Target, a DUF4488 domain-containing protein from Flavobacteriaceae (possibly one domain of it): MRNIYILFLLTFLSVPLSAQNSLVHIPASKTLVGIWKQTGVTNPRTGEIMDVKSGNYKVINADGTYYTFITWGIENPSKDTGIGQYGTYKVTSENTLVENIVQHTVNPMLNGKNSILKFELIDDNTLMMAWSPNTINWVKERWTRLPLSM

Starting design, a 92-residue minibinder: MSDDERVEELYARILALLGEAAQYAGDDPEAFKRHAFRIFLRIFVRFFRGTDLTPDQMRRVYRKFAEDFGVDPEENAEEVERALREAEREKR

The two are predicted to dock like this:
């Protein structure tokens, strides 16, 4: 018998052990999955989208979970950053999803509630979301995919 | 950054965070305004505690909210003043 098991051991040892620790490239694709920065909100005076630097970020995961975080620090965002909300989501149509809000740190009355959201991917990196206080009137927000590096 | 630019920037940040957080299950506009003010105040105080903006600058932020949401600024003025005084004591 040839020393085939030694060759397999050497091959196994040469496999990069850091493969599971490598940064994952998240492709710019037509999918909700990603890390999104809130970049636009409806101006209540005009009804038009205005640009903002809100410090609000949303992470949508492939496993059906999501969370947001907020950089509260005006001069130093790293000093005061915390979870805004987290929960699960389910896409219910081509342009509709439902979030089950496990916890909302800004408005705890939403804990355990469902939120119906409309969405549209304008392009690979631009997501329009809309929420409604009454399922009749819809308030739009613009979210921009973070340009992640590897 | 000028004082006016800082006020405008903070107000815009508050509007952005207020969005989905101010959800109200109903179609009564007056109930929505009261709920939106309640959530606005929580965000407003959180920012005041973590910034060097003055109470006068914060009062200008509140007046922008009141104007844009059609809220009589005097109706909630005592609650806003109480919240500012309490948050200012906590900063010291």
């Amino acid at each position: 018998m040839r020393n085939i098991y030694i060759l397999f051991l050497l091959t196994f040892l040469s496999v990069p052990l850091s493969a599971q620790n490598s940064l994952v490239h998240i492709p710019a694709s037509k999918t909700l999955v990603g890390i999104w920065k809130q970049t636009g909100v409806t101006n209540p005076r005009t009804g038009e989208i205005m640009d903002v630097k809100s410090g609000n970020y949303k992470v949508i995961n492939a496993d059906g979970t999501y969370y947001t975080f907020i950089t509260w620090g005006i001069e130093n965002p790293s000093k005061d950053t915390g979870i805004g909300q987290y929960g699960t989501y389910k896409v219910t149509s081509e342009n509709t999803l439902v979030e089950n809000i496990v916890q909302h740190t800004v408005n705890p009355m939403l804990n355990g509630k469902n939120s119906i959201l409309k969405f549209e991917l304008i392009d690979d990196n631009t997501l329009m979301m809309a929420w409604s206080p009454n399922t009749i009137n819809w308030v739009k927000e613009r979210w921009t995919r973070l340009p992640l590096s590897m | 950054m000028s004082d006016d630019e800082r006020v405008e920037e903070l107000y815009a940040r508050i509007l952005a965070l207020l969005g989905e957080a101010a959800q109200y299950a109903g179609d009564d506009p007056e109930a929505f305004k009261r709920h939106a003010f309640r959530i606005f105040l929580r965000i407003f105080v959180r920012f005041f505690r973590g910034t060097d903006l003055t109470p006068d600058q914060m009062r200008r932020v509140y007046r922008k909210f009141a104007e844009d949401f059609g809220v009589d600024p005097e109706e909630n003025a005592e609650e806003v003043e109480r919240a500012l005084r309490e948050a200012e004591r906590e900063k010291r």

The target site is made mostly of strands and loops. It offers nonpolar side chains such as Pro44, Ile70, Trp72, Val106 and Trp131, alongside charged ones such as Arg45, Lys58, Asp80 and Glu99. The binder meets it mainly with its first two helices. All structures here come from a model, and the effects on binding are predicted from them rather than measured.

## Trial 1: position 68

Q: In the binder's third helix, Asp68 packs against the target's Pro44 and Arg45 and forms a salt bridge with the arginine. What does changing aspartate 68 to tyrosine do?

A: Computed binding stays about level, so the starting design remains the working design. Tyrosine gives up the salt bridge but still lies against both residues, and the binder shifts position. Packing by the ring, or new contacts from the first helix, may offset the lost charge.

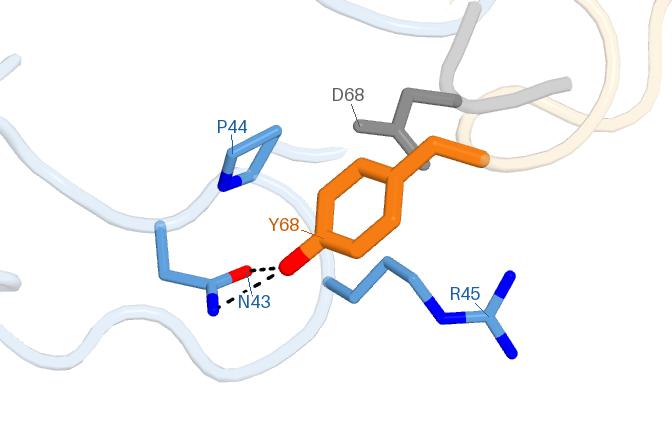
Aspartate 68 to tyrosine near the target's Asn43, Pro44 and Arg45, with the old binder laid onto the new pose, the old side chain gray, the new one orange and target residues blue. Throughout, dashed lines are the polar contacts of just the one model drawn; some don't hold up in repeat predictions, and the text doesn't count them.

## Trial 2: position 17

Q: Leu17, in the first helix, rests on the target's Asn56, Ile70 and Trp72. How does leucine 17 to isoleucine fare?

A: It is predicted to improve binding and enters the working design. Isoleucine keeps Ile70 and Trp72 and, in this model, touches Val106 in place of Asn56. The two side chains are the same size, so branching closer to the backbone probably suits the shape of this hydrophobic patch.

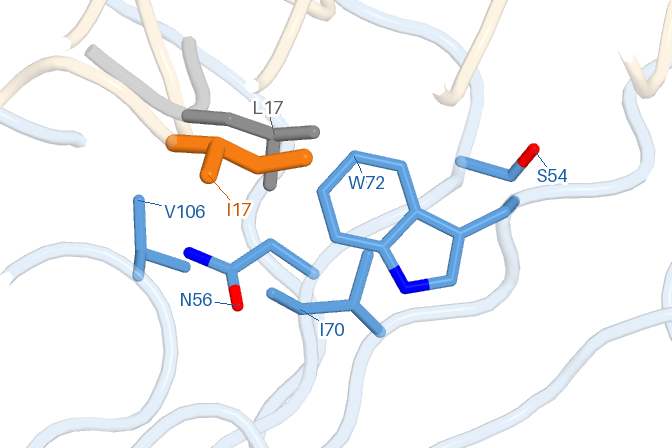
Leucine 17 to isoleucine, with the target's Asn56, Ile70, Trp72 and Val106.

## Trial 3: position 38

Q: The binder's Arg38, in the second helix, only grazes the target's Asn107 and Met109. What follows from arginine 38 to leucine?

A: The predicted stability of the complex is essentially unchanged, and Arg38 stays. Leucine makes no lasting contact with the target. The arginine likely contributes too little for its loss to matter.

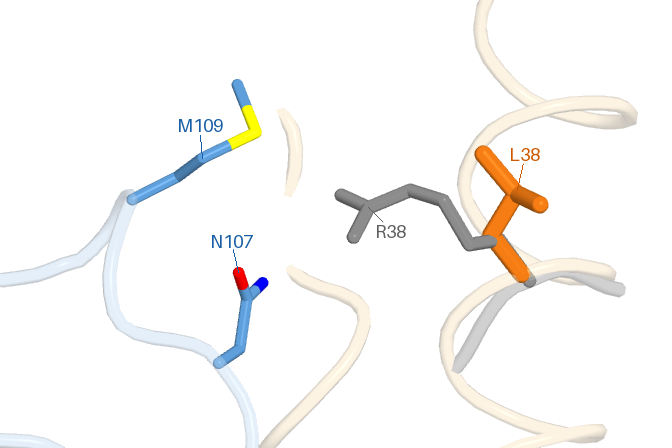
Arginine 38 to leucine, with the target's Asn107 and Met109.

## Trial 4: position 46

Q: Further along the second helix, Arg46 lies against the target's Trp72 and forms a salt bridge with Asp80. What is the effect of arginine 46 to valine?

A: Computed binding goes down sharply, and the substitution is dropped. Valine still touches Trp72, but the salt bridge disappears and the binder shifts. A short, neutral side chain apparently cannot replace one that both covers the ring and reaches the acid.

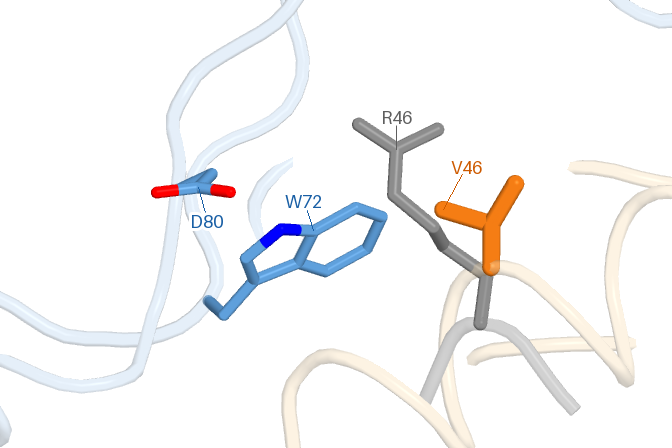
Arginine 46 to valine, with the target's Trp72 and Asp80.

## Trial 5: position 47

Q: The binder's Phe47 sits against the target's Trp72 and Ile74. What happens with phenylalanine 47 to tryptophan?

A: The design is less likely to bind, by the model, so Phe47 stays. Tryptophan touches the same two residues, which leaves the decline unexplained locally. Its larger ring may disturb the fit, since the binder's Glu9 and Ala12 lose their contacts with the target's Lys53 and Val52, though others form nearby.

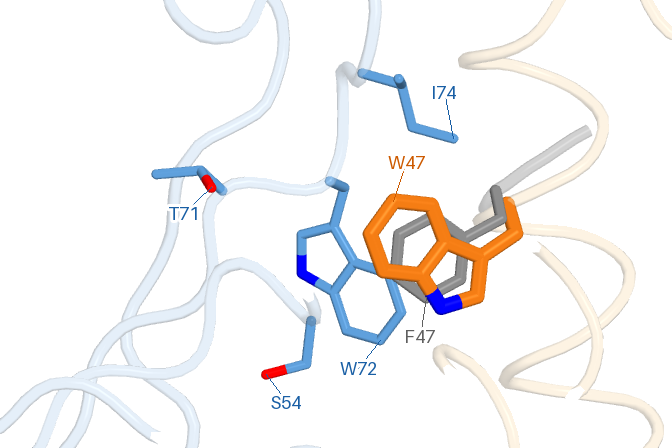
Phenylalanine 47 to tryptophan, with the target's Ser54, Thr71, Trp72 and Ile74.

## Trial 6: position 20

Q: Glu20, in the first helix, hydrogen-bonds to the target's Gln85 and Ser115, touches Trp131 and lies near the like-charged Glu99. What comes of glutamate 20 to arginine?

A: This substitution is predicted to stabilize the complex, and it joins Ile17 in the working design. Arginine forms a salt bridge with Glu99, keeps Ser115 and Trp131, and extends its packing to Leu117 and Glu141. Turning repulsion into attraction, with the added packing, probably outweighs losing the Gln85 bond and sitting near the target's positive Lys58.

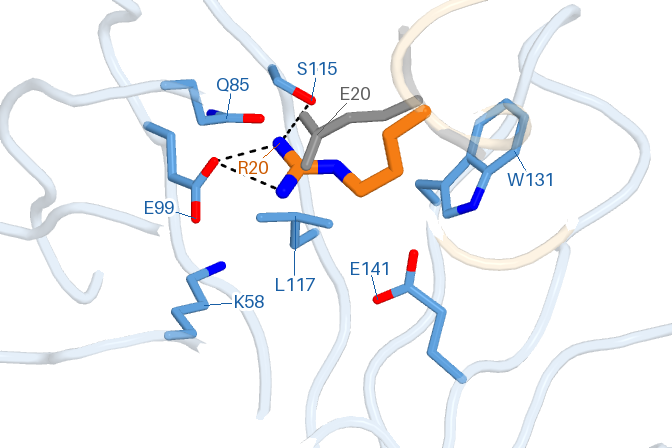
Glutamate 20 to arginine, with the target's Lys58, Gln85, Glu99, Ser115, Leu117, Trp131 and Glu141.

## Trial 7: position 51

Q: Thr51, in a binder loop, hydrogen-bonds to the target's Glu75. What does threonine 51 to serine do?

A: Predicted binding hardly moves, and the working design keeps threonine. Serine rests against the target's Ile74 instead, while the backbone of the binder's Asp52 picks up a hydrogen bond to Glu75. One bond may simply stand in for the other.

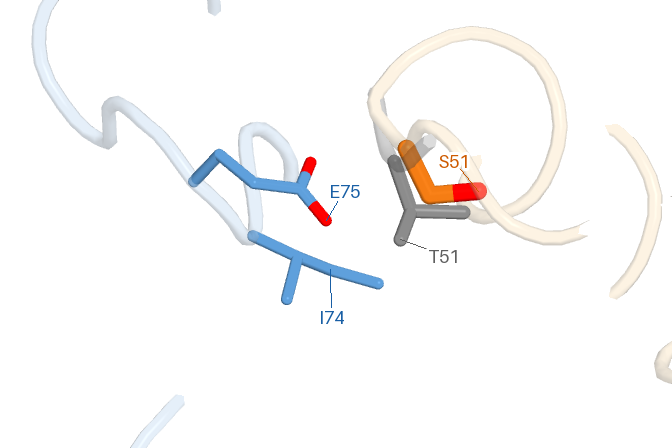
Threonine 51 to serine, with the target's Ile74 and Glu75.

## Trial 8: position 68

Q: In the working design, Asp68 hydrogen-bonds to the target's Asn43, touches Pro44 and Arg45, and pairs with the latter's charge. How does aspartate 68 to asparagine fare?

A: It is predicted to impair binding and is set aside. Asparagine touches and hydrogen-bonds to Arg45, but loses the salt bridge, Asn43 and Pro44. Charge may not be the whole reason, because tyrosine, tried in the starting design, also lacks it. That ring keeps the Pro44 contact, which may make the difference.

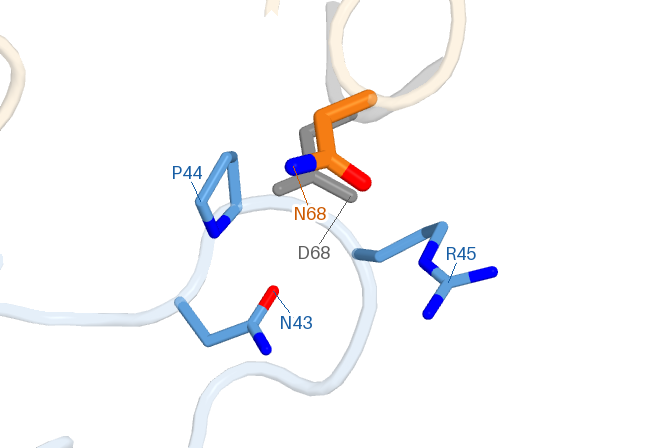
Aspartate 68 to asparagine, with the target's Asn43, Pro44 and Arg45.

## Trial 9: position 12

Q: Ala12, in the first helix, touches the target's Val52. What is the result of alanine 12 to tryptophan?

A: Computed binding goes down, so alanine stays. Tryptophan reaches Val41, Asn43, Pro44 and Met50 as well as Val52, but the binder's Met1 and Glu9 lose hold of the target's Lys53, which the binder's Arg13 now contacts. The bulky ring may push the helix out of its preferred fit, so touching more of the target need not help.

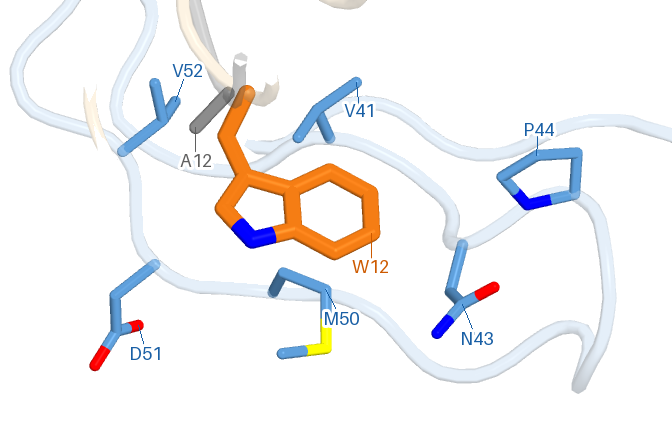
Alanine 12 to tryptophan, with the target's Val41, Asn43, Pro44, Met50 and Val52.

## Trial 10: position 46

Q: The binder's Arg46 spans the target's Trp72 and Asp80. What happens with arginine 46 to glutamine?

A: The substitution is predicted to destabilize the complex and is not kept. Glutamine holds the Trp72 contact but makes no salt bridge. It costs less than valine does in the earlier design, perhaps because a flexible, polar side chain is a closer stand-in for arginine.

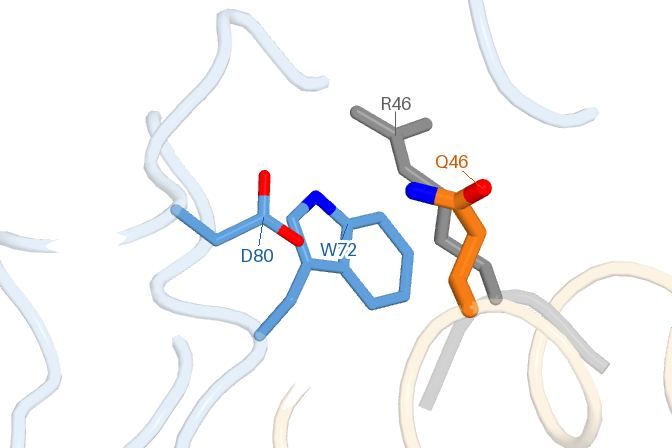
Arginine 46 to glutamine, with the target's Trp72 and Asp80.

## Trial 11: position 46

Q: With the binder's Arg46 still on the target's Trp72 and paired with Asp80, what does arginine 46 to tyrosine do?

A: By the model, this design is much less likely to bind, and Arg46 remains. Tyrosine also packs on Trp72 without engaging Asp80. Small, polar and aromatic replacements all keep the ring contact and lose the salt bridge, which points to the positive charge as the likely requirement.

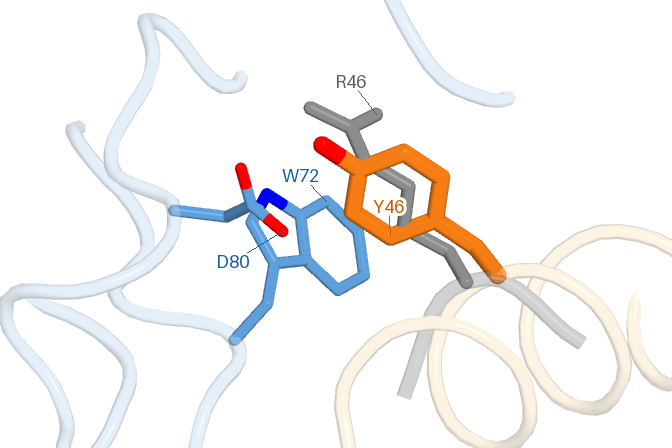
Arginine 46 to tyrosine, with the target's Trp72 and Asp80.

## Trial 12: position 35

Q: His35, in the second helix, now only brushes the target's Asn107. What follows from histidine 35 to tyrosine?

A: Computed binding is much the same, and the working design is unchanged. Tyrosine hydrogen-bonds to Asn107, and the binder's Arg20 gains a salt bridge with the target's Glu141. Why these bring no benefit is unclear, although polar contacts often do little more than replace bonds to water.

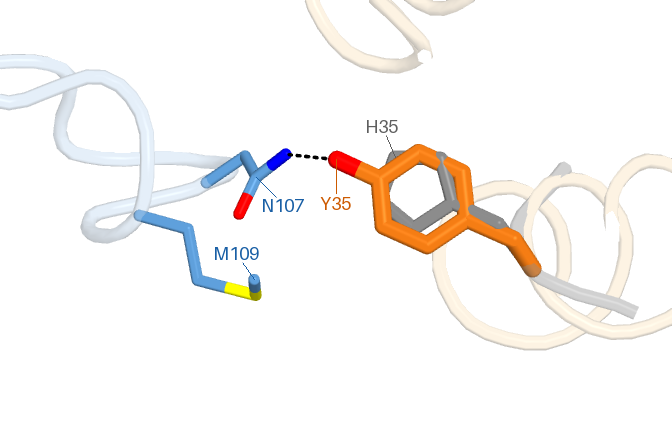
Histidine 35 to tyrosine, with the target's Asn107 and Met109.

## Trial 13: position 43

Q: The binder's Ile43, in the second helix, packs against the target's Trp72 and Val106. What is the effect of isoleucine 43 to tyrosine?

A: It is predicted to impair binding severely and is discarded. Tyrosine touches the same pair, while the binder's Met1, Tyr11 and Ala12 lose contacts. A long ring with a polar tip is probably a poor fit for this hydrophobic spot.

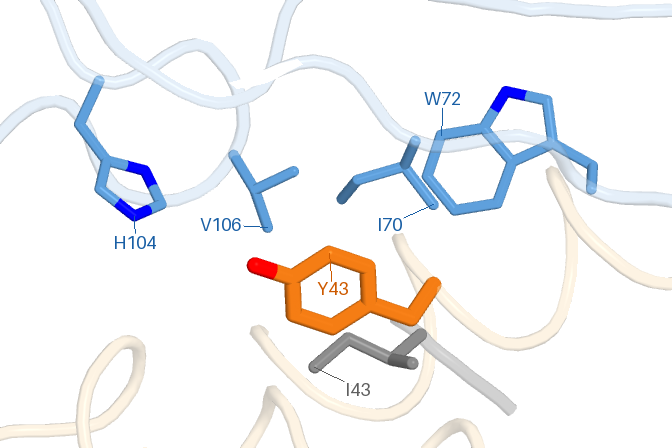
Isoleucine 43 to tyrosine, with the target's Ile70, Trp72, His104 and Val106.

## Trial 14: position 11

Q: Tyr11, in the first helix, leans on the target's Met50. What comes of tyrosine 11 to isoleucine?

A: The model makes this design less likely to bind, so Tyr11 stays. Isoleucine finds no stable partner on the target, and the binder shifts. The shorter side chain likely cannot reach Met50.

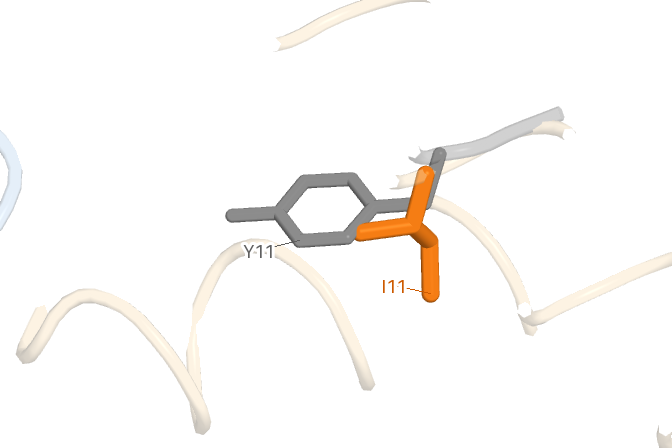
Tyrosine 11 to isoleucine, with the old binder laid onto the new pose and no target residue close enough to be drawn.

## Trial 15: position 15

Q: One helical turn along, the binder's Leu15 nestles against the target's Val41, Pro44 and Met50. How does leucine 15 to phenylalanine fare?

A: It is predicted to destabilize the complex greatly, and leucine is retained. Phenylalanine keeps only Pro44, and the binder moves. The rigid ring probably cannot settle into the space that leucine fills.

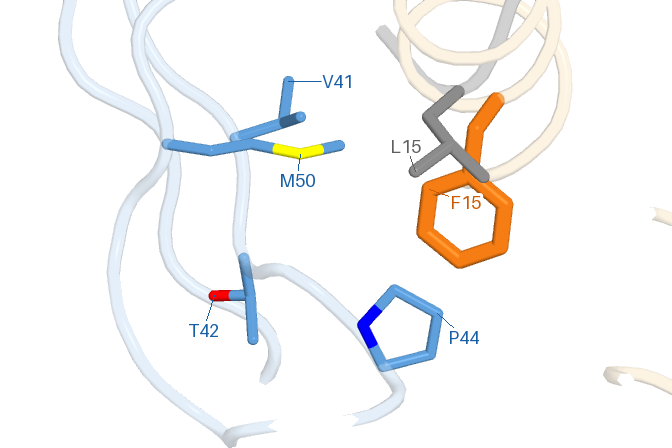
Leucine 15 to phenylalanine, with the target's Val41, Thr42, Pro44 and Met50.

## The final design

The best design carries leucine 17 to isoleucine and glutamate 20 to arginine: MSDDERVEELYARILAILGRAAQYAGDDPEAFKRHAFRIFLRIFVRFFRGTDLTPDQMRRVYRKFAEDFGVDPEENAEEVERALREAEREKR

It is predicted to bind far better than the starting design, and the model is confident in its interface.

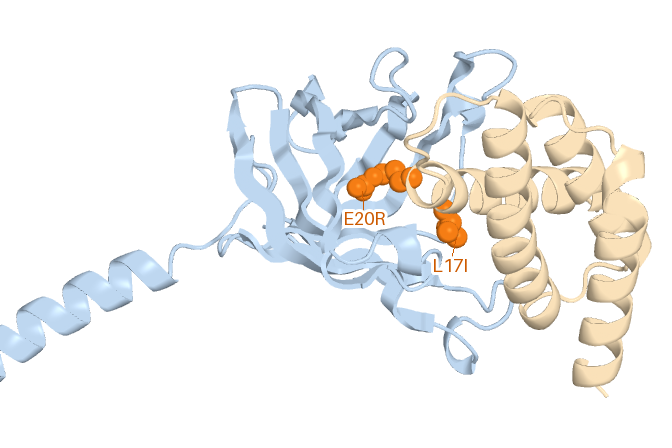
The whole final complex, with the target pale blue, the binder pale orange and the side chains that differ from the start as orange spheres.

## What this target wants from a binder

The predictions favor arginine at binder positions 20 and 46, where it can pair with the target's Glu99 and Asp80 while lying against Trp131 and Trp72. They favor closely fitted nonpolar side chains around the target's Trp72, supplied by the binder's Ile17, Ile43 and Phe47. Along the target's stretch from Val41 to Val52, they favor the binder's Tyr11 for reach, Ala12 for its small size and Leu15 for shape. Binder position 68 seems to need a side chain that engages both Pro44 and Arg45 of the target, as aspartate does.

Binder positions 35, 38 and 51 tolerate the substitutions tried, with no predicted gain. The predictions argue against an acid facing the target's Glu99, a neutral residue at binder position 46, a shorter side chain at 11, and new or larger aromatic rings at 12, 15, 43 and 47.